The target was the crossover junction endodeoxyribonuclease RuvC from Bacteria candidate phyla.

Target sequence: MVGTGYGLIEPVPAGVVVLDSGVISTSADLPLETRIHWIYDAVRRVLEAHTPTMLVLEDLYAEYRFPRTALLMAHARGVICLAARQCDVTVLALAPAEVKRAVAANGAASKHQVQHSVRRLLKLDALPTPSHVADALALALTGFSRLGGRLT

Starting nanobody, numbered sequentially rather than by an antibody scheme: QVQLQESGGGLVQAGGSLRLSCTTSGFTSNLYTISWFRQAPGEEREFVGAITVIGGSTQYADSVEGRFTISRDNAKNTFYLQMNSLKTEDTAVYYCARDNSDIIIRVNAREYAVWGQGTQVTVSS

The two are predicted to dock like this:
Amino acid sequence: MVGTGYGLIEPVPAGVVVLDSGVISTSADLPLETRIHWIYDAVRRVLEAHTPTMLVLEDLYAEYRFPRTALLMAHARGVICLAARQCDVTVLALAPAEVKRAVAANGAASKHQVQHSVRRLLKLDALPTPSHVADALALALTGFSRLGGRLT
Amino acid sequence: QVQLQESGGGLVQAGGSLRLSCTTSGFTSNLYTISWFRQAPGEEREFVGAITVIGGSTQYADSVEGRFTISRDNAKNTFYLQMNSLKTEDTAVYYCARDNSDIIIRVNAREYAVWGQGTQVTVSS
């Protein structure tokens, strides 16, 4: 499975709303250069359509239990950063524990706890799913908080 | 004019299996995503899963991953939702929907403009 969740949020007087969310998904059967080209194009389309001030992504401090998986994630991260730079969008990298602490008040929060916190903070009608989308929204909320935004 | 039609719904015992079909017509582009949503009475439409037409990439809601599989018939414009190990909470009207995105799978029903009429799936205990 290869999928990159994304979430776009915007501050409004009543809080923060979701403008767009989804998964950028490529087949594992495709060559690496094709997969990263498509990821880059998709991210660029999202950035051009919405012109966000910041792109927030998760920092990769991979434990080397599965080094090929970590390498694949690094390639995807690289093209996301490239798209952001070419669109003049500032990149912020966040550690996973920092994200969990910001949205769930618990640096060791489970995926389910993160999903419920994201739903509550964004006032969503349903639990965000797949978890890639919930994780992307949690990153965006944490970035908003780091810039001085209020999550409540 | 793009049209979607679901079929294959019905009554099934918990633990059983069912395969839904989504047939597409009126399409002139190969660049789209087919998504499955479901709606239980009194609830909003909930993302179930999706497949990109180009690349055949799939994504599933956490609640159905490992039990449901989306596929397509390359010779026809038909997409399938294979539902295994069905539970009573899978009871819902199942809809297919189309988005004009090649590799982006949108998970919010409000993002979709093209829908089928729905097919009822009832899982008895």
């Amino acid at each position: 499975m290869v999928g990159t969740g994304y979430g776009l949020i915007e501050p409004v007087p009543a809080g923060v709303v979701v403008l767009d969310s989804g998964v950028i998904s490529t087949s594992a059967d495709l060559p690496l250069e094709t997969r990263i080209h498509w990821i880059y194009d998709a991210v660029r389309r999202v950035l051009e359509a919405h012109t966000p001030t910041m792109l927030v992504l998760e920092d990769l401090y991979a434990e080397y239990r599965f080094p090929r998986t970590a390498l694949l994630m690094a390639h995807a991260r690289g093209v996301i950063c490239l798209a952001a730079r070419q669109c003049d969008v500032t990149v912020l990298a966040l550690a996973p524990a920092e994200v969990k602490r910001a949205v769930a008040a618990n640096g060791a929060a489970s995926k389910h706890q993160v999903q419920h916190s994201v739903r509550r903070l964004l006032k969503l009608d349903a639990l965000p799913t797949p978890s890639h989308v919930a994780d992307a929204l949690a990153l965006a909320l944490t970035g908003f908080s780091r810039l001085g935004g209020r999550l409540t | 004019q793009v049209q979607l039609q679901e079929s294959g719904g019905g009554l099934v015992q918990a633990g059983g299996s069912l395969r839904l079909s989504c047939t597409t017509s009126g399409f002139t582009s190969n660049l789209y995503t087919i998504s499955w949503f479901r709606q239980a009475p009194g609830e909003e439409r909930e993302f179930v899963g999706a497949i990109t037409v180009i690349g055949g990439s799939t994504q599933y809601a956490d609640s159905v991953e490992g039990r449901f599989t989306i596929s397509r018939d390359n010779a026809k414009n038909t997409f399938y939702l294979q539902m295994n190990s069905l539970k009573t909470e899978d009871t819902a009207v199942y809809y297919c929907a189309r988005d004009n995105s090649d590799i982006i799978i949108r998970v919010n029903a409000r993002e979709y403009a093209v829908w089928g009429q729905g097919t009822q799936v009832t899982v008895s205990s």

All structures, and the effect of each mutation on binding, were computed rather than measured.

## Candidate 1: I103→L

In the nanobody's CDR3, I103 packed against target I24, W38 and A42 and formed a backbone hydrogen bond with S25. Changing it to leucine was predicted to be strongly deleterious. The variant could not be placed reliably on the target. Since the two side chains are isomers, shape probably mattered here as well as hydrophobicity.

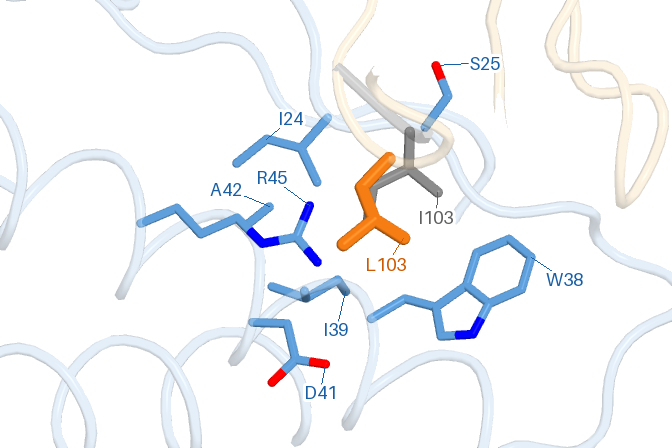
I103→L near target I24, W38 and A42, with the old side chain gray, the new one orange and target residues blue. Here and below, any dashes link polar atoms that lie close in one sampled model; the text counts only contacts that most of the models share.

## Candidate 2: I54→V + I105→L

I54 in CDR2 rested on target W38, while I105 in CDR3 paired its backbone with target V23. Together, the mutations were predicted to be strongly deleterious. No dependable binding geometry emerged, so the effect of shortening one side chain could not be separated from that of moving the other's branch point.

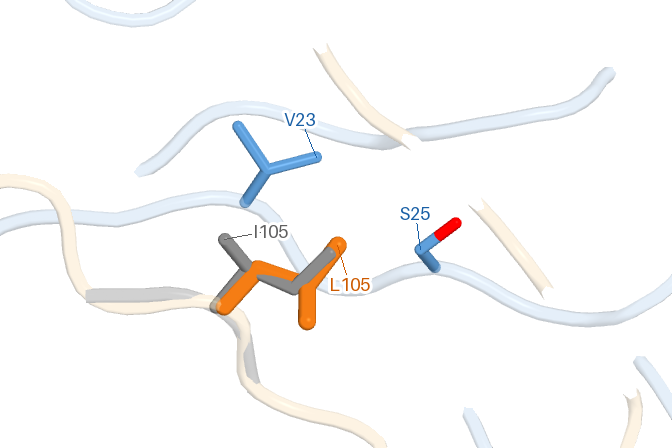
I105→L beside target V23 and S25.

## Candidate 3: D102→Y + I105→E

D102 in CDR3 formed a salt bridge with target R45, and binder I105 lay along the target strand at V23. This pair was predicted to be highly deleterious, and the starting design remained the running best. The variant's position was uncertain, but losing the salt bridge or bringing a charge against the strand could each have contributed.

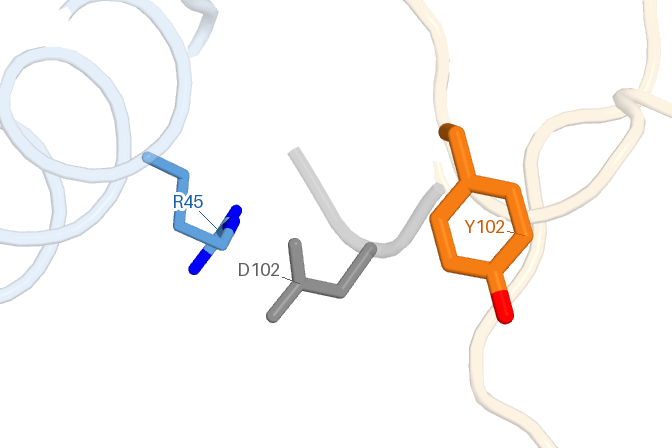
D102→Y near target R45, with the variant laid onto the earlier design's pose.

## Candidate 4: V107→S + E111→V

Within CDR3, V107 packed against target G22 and V133, and E111 sat near the similarly charged target D20. The combination was predicted to be neutral and was not kept. Serine traded the packing for a hydrogen bond to the target T129 backbone, and V111 made no lasting contact. Binder R106 also gained a hydrogen bond to target Y6. Relief of charge repulsion may have offset the lost packing.

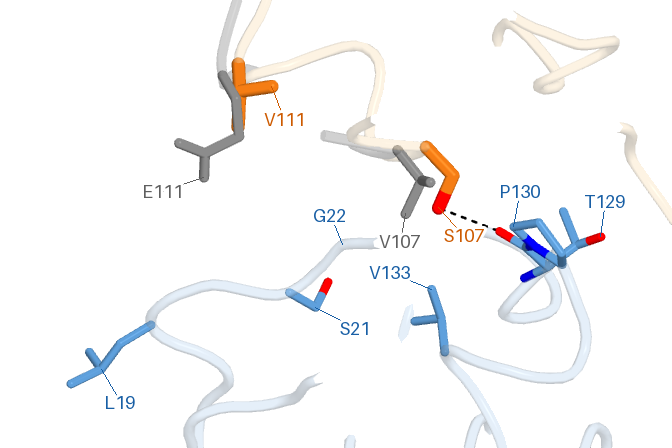
V107→S + E111→V with target L19, G22, T129 and V133.

## Candidate 5: E111→L

Binder E111, whose carboxylate lay close to that of target D20, was next changed alone. Leucine was predicted to be beneficial, and this candidate became the running best. L111 packed against D20, while binder V107 gained packing and a backbone hydrogen bond with target S21. Removing the repulsion probably let CDR3 settle more closely along the target strand.

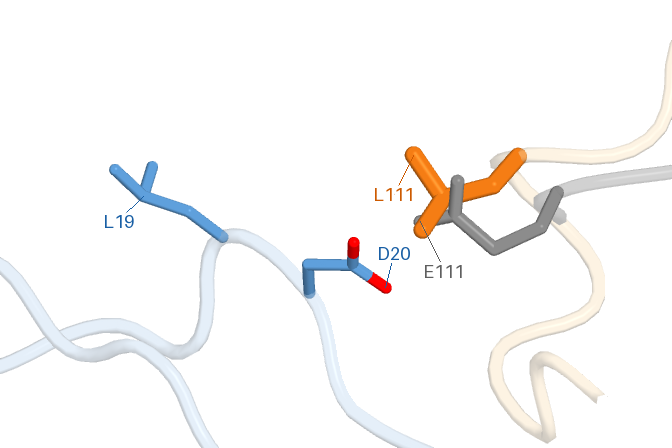
E111→L beside target L19 and D20.

## Candidate 6: I103→A

Binder I103 reached both I24 on the target strand and W38 and A42 on a target helix. Truncation to alanine was predicted to be deleterious. A103 kept the backbone bond to S25 and still touched W38, but no longer reached I24 or A42. A methyl group was probably too small to fill the space between strand and helix.

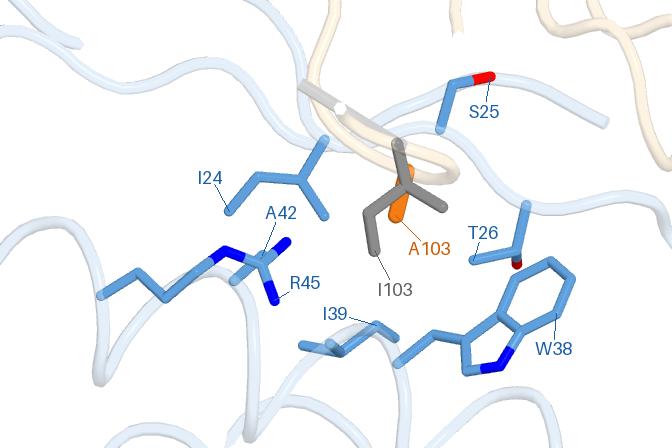
I103→A among target I24, S25, W38 and A42.

## Candidate 7: V107→H

In the running best, V107 lay against target S21, G22 and V133, with its backbone bonded to S21. Histidine here was predicted to be severely deleterious. Modelling produced no convincing complex. Glycine lets a partner approach closely, and a polar ring may not have fitted where valine sat over G22.

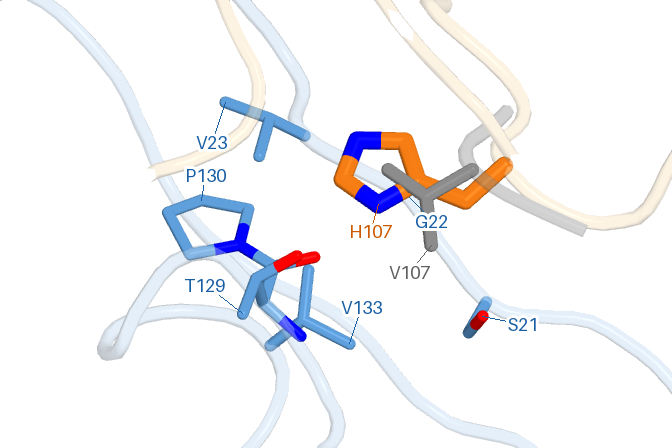
V107→H near target S21, G22 and V133.

## Candidate 8: I105→M + N108→Y

Binder I105 shared a backbone hydrogen bond with target V23, whereas N108, also in CDR3, only grazed target V18 and S21. The double mutation was predicted to be beneficial and joined E111→L in the running best. M105 preserved the backbone bond, and Y108 packed against V18 and S21. In CDR2, S57 and Q59 lost their hydrogen bonds to target S25, and S57 gained one to the target S27 backbone. The aromatic ring's broader contact was a plausible source of the gain, although neither mutation was tested alone.

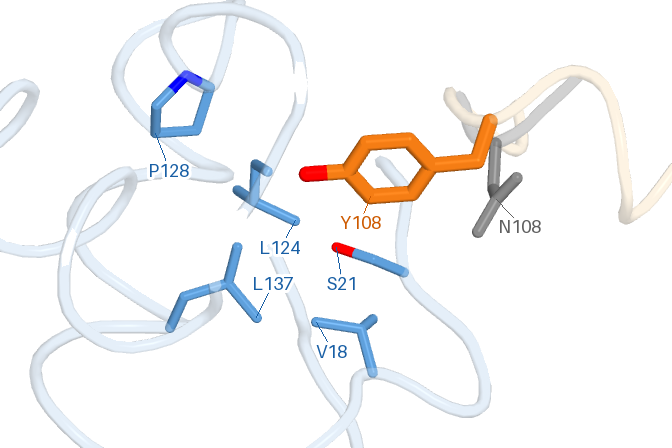
N108→Y with target V18, S21, L124 and L137.

## Candidate 9: G55→Y + I104→N

G55 in CDR2 made only marginal contact with target S27, and I104 in CDR3 packed against target Y6 and A42. These mutations were predicted to be strongly deleterious. Y55 leaned on target W38, which binder I54 ceased to touch, while N104 stayed against Y6 and hydrogen-bonded to it but lost A42. Either a polar amide in a hydrophobic site or the tyrosine's displacement of I54 could have been responsible.

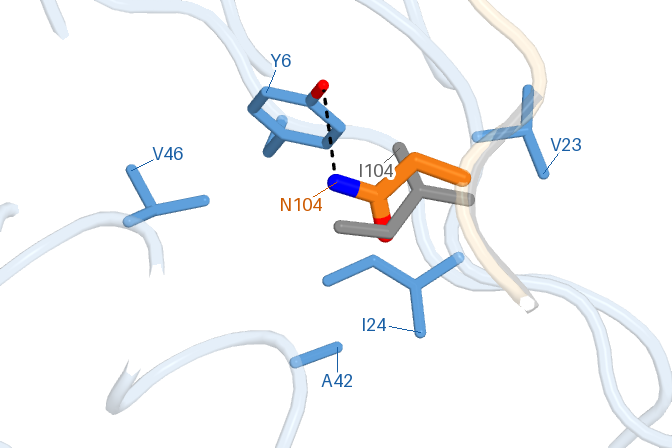
I104→N among target Y6, I24, A42 and V46.

## Candidate 10: Q59→W + M105→L

Q59 in CDR2 packed against target V23, the residue with which binder M105 paired its backbone. The candidate was predicted to be highly deleterious. Yet W59 touched target G3, V23, S25 and H132 and hydrogen-bonded to S25, while L105 kept the backbone bond and added packing on V23. These contacts did not explain the result. Leucine at 105 had also appeared in candidate 2, but was never tested alone.

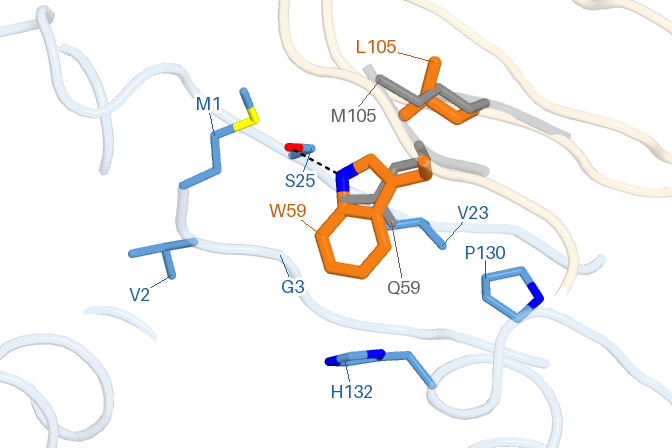
Q59→W + M105→L with target G3, V23, S25 and H132.

## Candidate 11: G55→E + S57→K

In CDR2, G55 brushed target S27, while S57 rested on target S25 and hydrogen-bonded to the S27 backbone. Introducing the two charged residues was predicted to be deleterious. E55 packed against target S27, L30 and W38, and K57 ran along S25, T26 and S27 without the serine's hydrogen bond. That loss, or the cost of stripping water from the new charges, may have outweighed the added packing.

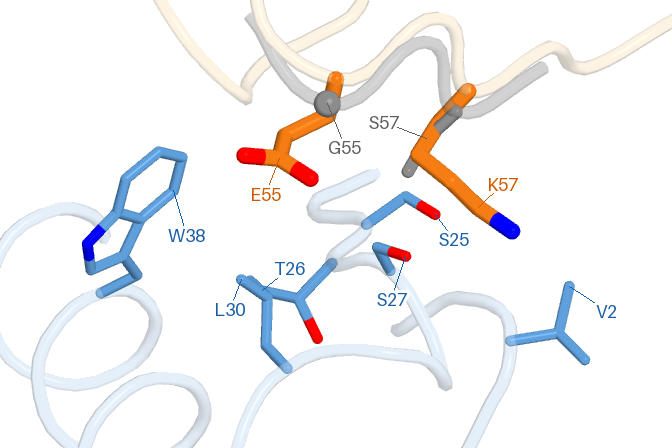
G55→E + S57→K near target S25, T26, S27, L30 and W38.

## Candidate 12: Q59→D + Y108→N

Binder Q59 lay against target V23, and binder Y108 covered target V18 and S21. Placing aspartate at 59 while restoring asparagine at 108 was predicted to be deleterious. D59 hydrogen-bonded to target H132 and N108 to S21, but both positions lost their packing. Exposed hydrogen bonds compete with water, which may have made this a poor exchange at either site.

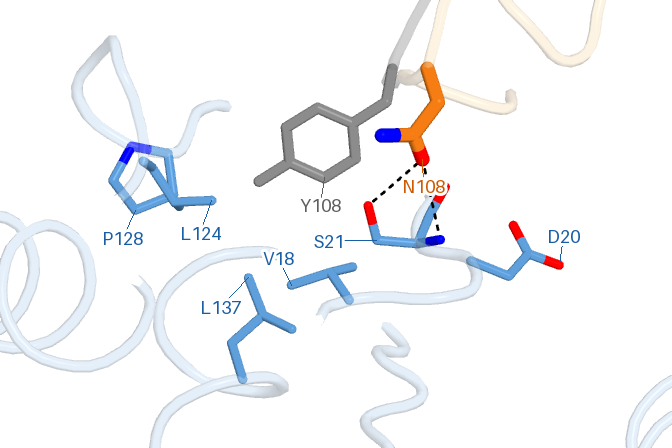
Y108→N beside target V18, D20 and S21.

## Candidate 13: M105→D

Binder M105 engaged target V23 through its backbone. Aspartate in its place was predicted to be severely deleterious. No reliable bound arrangement was found. Aspartate has a low propensity for strand conformations and is costly to desolvate, so it may have disrupted the pairing of CDR3 with the target.

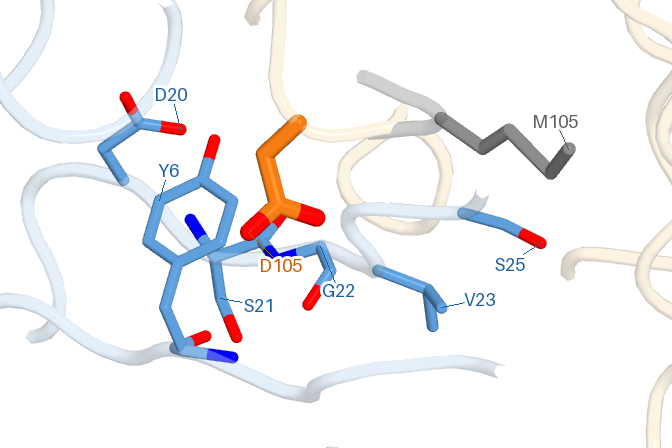
M105→D near target G22, V23 and S25, with the variant laid onto the earlier design's pose.

## Candidate 14: M105→N

The same methionine, paired with target V23, was changed to uncharged asparagine. This too was predicted to be strongly deleterious. The backbone bond survived, so the contacts offered no explanation. Taken with candidate 13, the result suggested that short polar side chains suited this position poorly, whether charged or not.

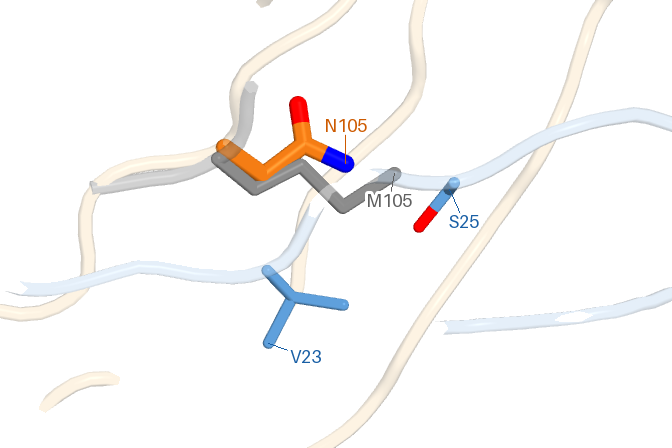
M105→N beside target V23 and S25.

## Candidate 15: V107→Y

Binder V107 bonded to the target S21 backbone and nestled against S21, G22 and V133. Substituting tyrosine was predicted to be highly deleterious. As with histidine, the nanobody's placement became uncertain, consistent with a site too confined for a ring.

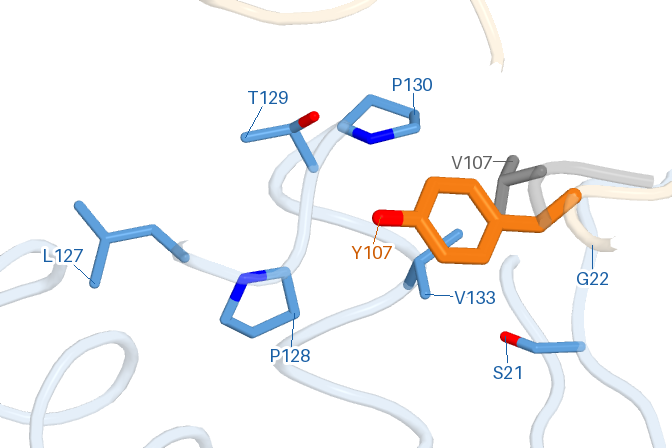
V107→Y among target S21, G22, P130 and V133.

## Candidate 16: G55→A + I103→L

Binder G55 scarcely reached target S27, while binder I103 contacted target I24, T26, W38 and A42 and paired with the S25 backbone. The two mutations were predicted to be deleterious. A55 gained contact with W38, but L103 retained only W38 and A42 and lost the backbone bond. Given candidate 1, leucine was the likelier cause, perhaps because its different branching shifted CDR3 away from the strand.

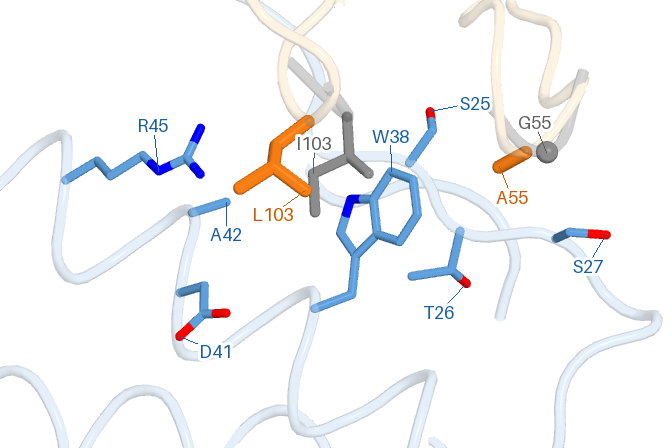
G55→A + I103→L with target S25, S27, W38 and A42.

## Candidate 17: V107→T

Threonine replaced a methyl group with a hydroxyl where binder V107 met target S21, G22 and V133. The mutation was predicted to be deleterious. T107 kept the backbone bond and the G22 contact and added a hydrogen bond to S21, but no longer packed against S21 or V133. Binder Y108 shifted its contacts toward target V18 and L19, and binder I54 left target W38. Because the shape hardly changed, the site apparently preferred a nonpolar surface.

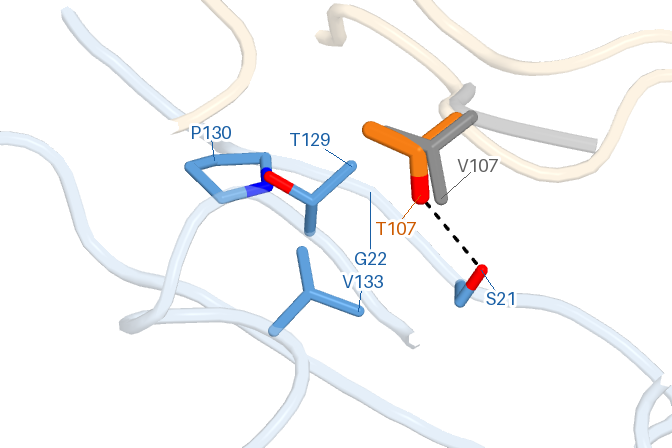
V107→T near target S21, G22 and V133.

## Candidate 18: G55→D

Binder G55, which had only a glancing contact with target S27, was changed to aspartate. This mutation was predicted to be beneficial and was carried into the running best. D55 hydrogen-bonded to the S27 backbone and packed against target S27, L30 and W38. Elsewhere, binder M105 gained contact with target S25, and binder L111 lost contact with target D20. The short side chain probably anchored CDR2 to the target loop. Glutamate had reached the same residues without that bond, although its accompanying mutation clouded the comparison.

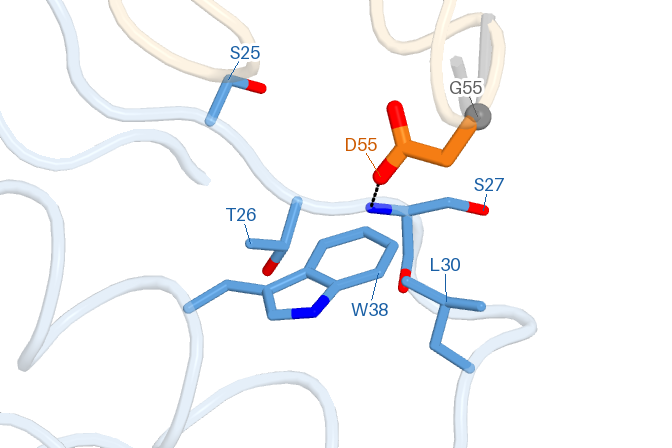
G55→D beside target S27, L30 and W38.

## The final design

Candidate 18 was the best overall, carrying G55→D + I105→M + N108→Y + E111→L. It was predicted to bind far better than the starting nanobody, with moderate confidence in the modelled interface.

Final sequence: QVQLQESGGGLVQAGGSLRLSCTTSGFTSNLYTISWFRQAPGEEREFVGAITVIDGSTQYADSVEGRFTISRDNAKNTFYLQMNSLKTEDTAVYYCARDNSDIIMRVYARLYAVWGQGTQVTVSS

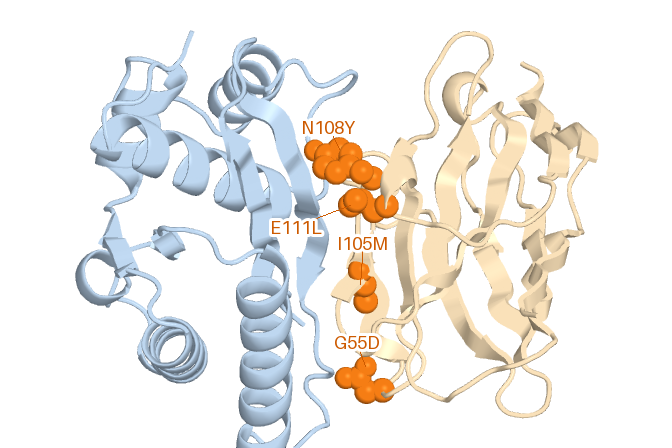
The whole final complex, with the target pale blue, the binder pale orange and side chains that differ from the start as orange spheres.

## What the target wants from a binder

The predictions favored a CDR3 laid along the target strand, with binder positions 103, 105 and 107 pairing their backbones with target S25, V23 and S21. Side chains mattered at all three. Position 103 did best with isoleucine against target I24, W38 and A42, and position 107 with a small, nonpolar valine against G22 and V133. Position 105 accepted methionine or isoleucine. Binder I104 and Y108 extended the packing to target Y6 and V18, respectively, although neither contribution was isolated.

Around this core, the preferred design had an uncharged leucine at 111 and a CDR2 aspartate at 55 bonded to the target S27 backbone. It retained salt bridges from binder D102 and R106 to target R45 and D20. Framework residues F47, A61 and D62, which were never varied, met the target at T129 to S131.

The predictions disfavored leucine or alanine at 103, short polar residues at 105, rings or threonine at 107, and a negative charge at 111 facing target D20. Extra contacts alone were a poor guide: candidates that exchanged nonpolar packing for new hydrogen bonds were predicted to be neutral at best.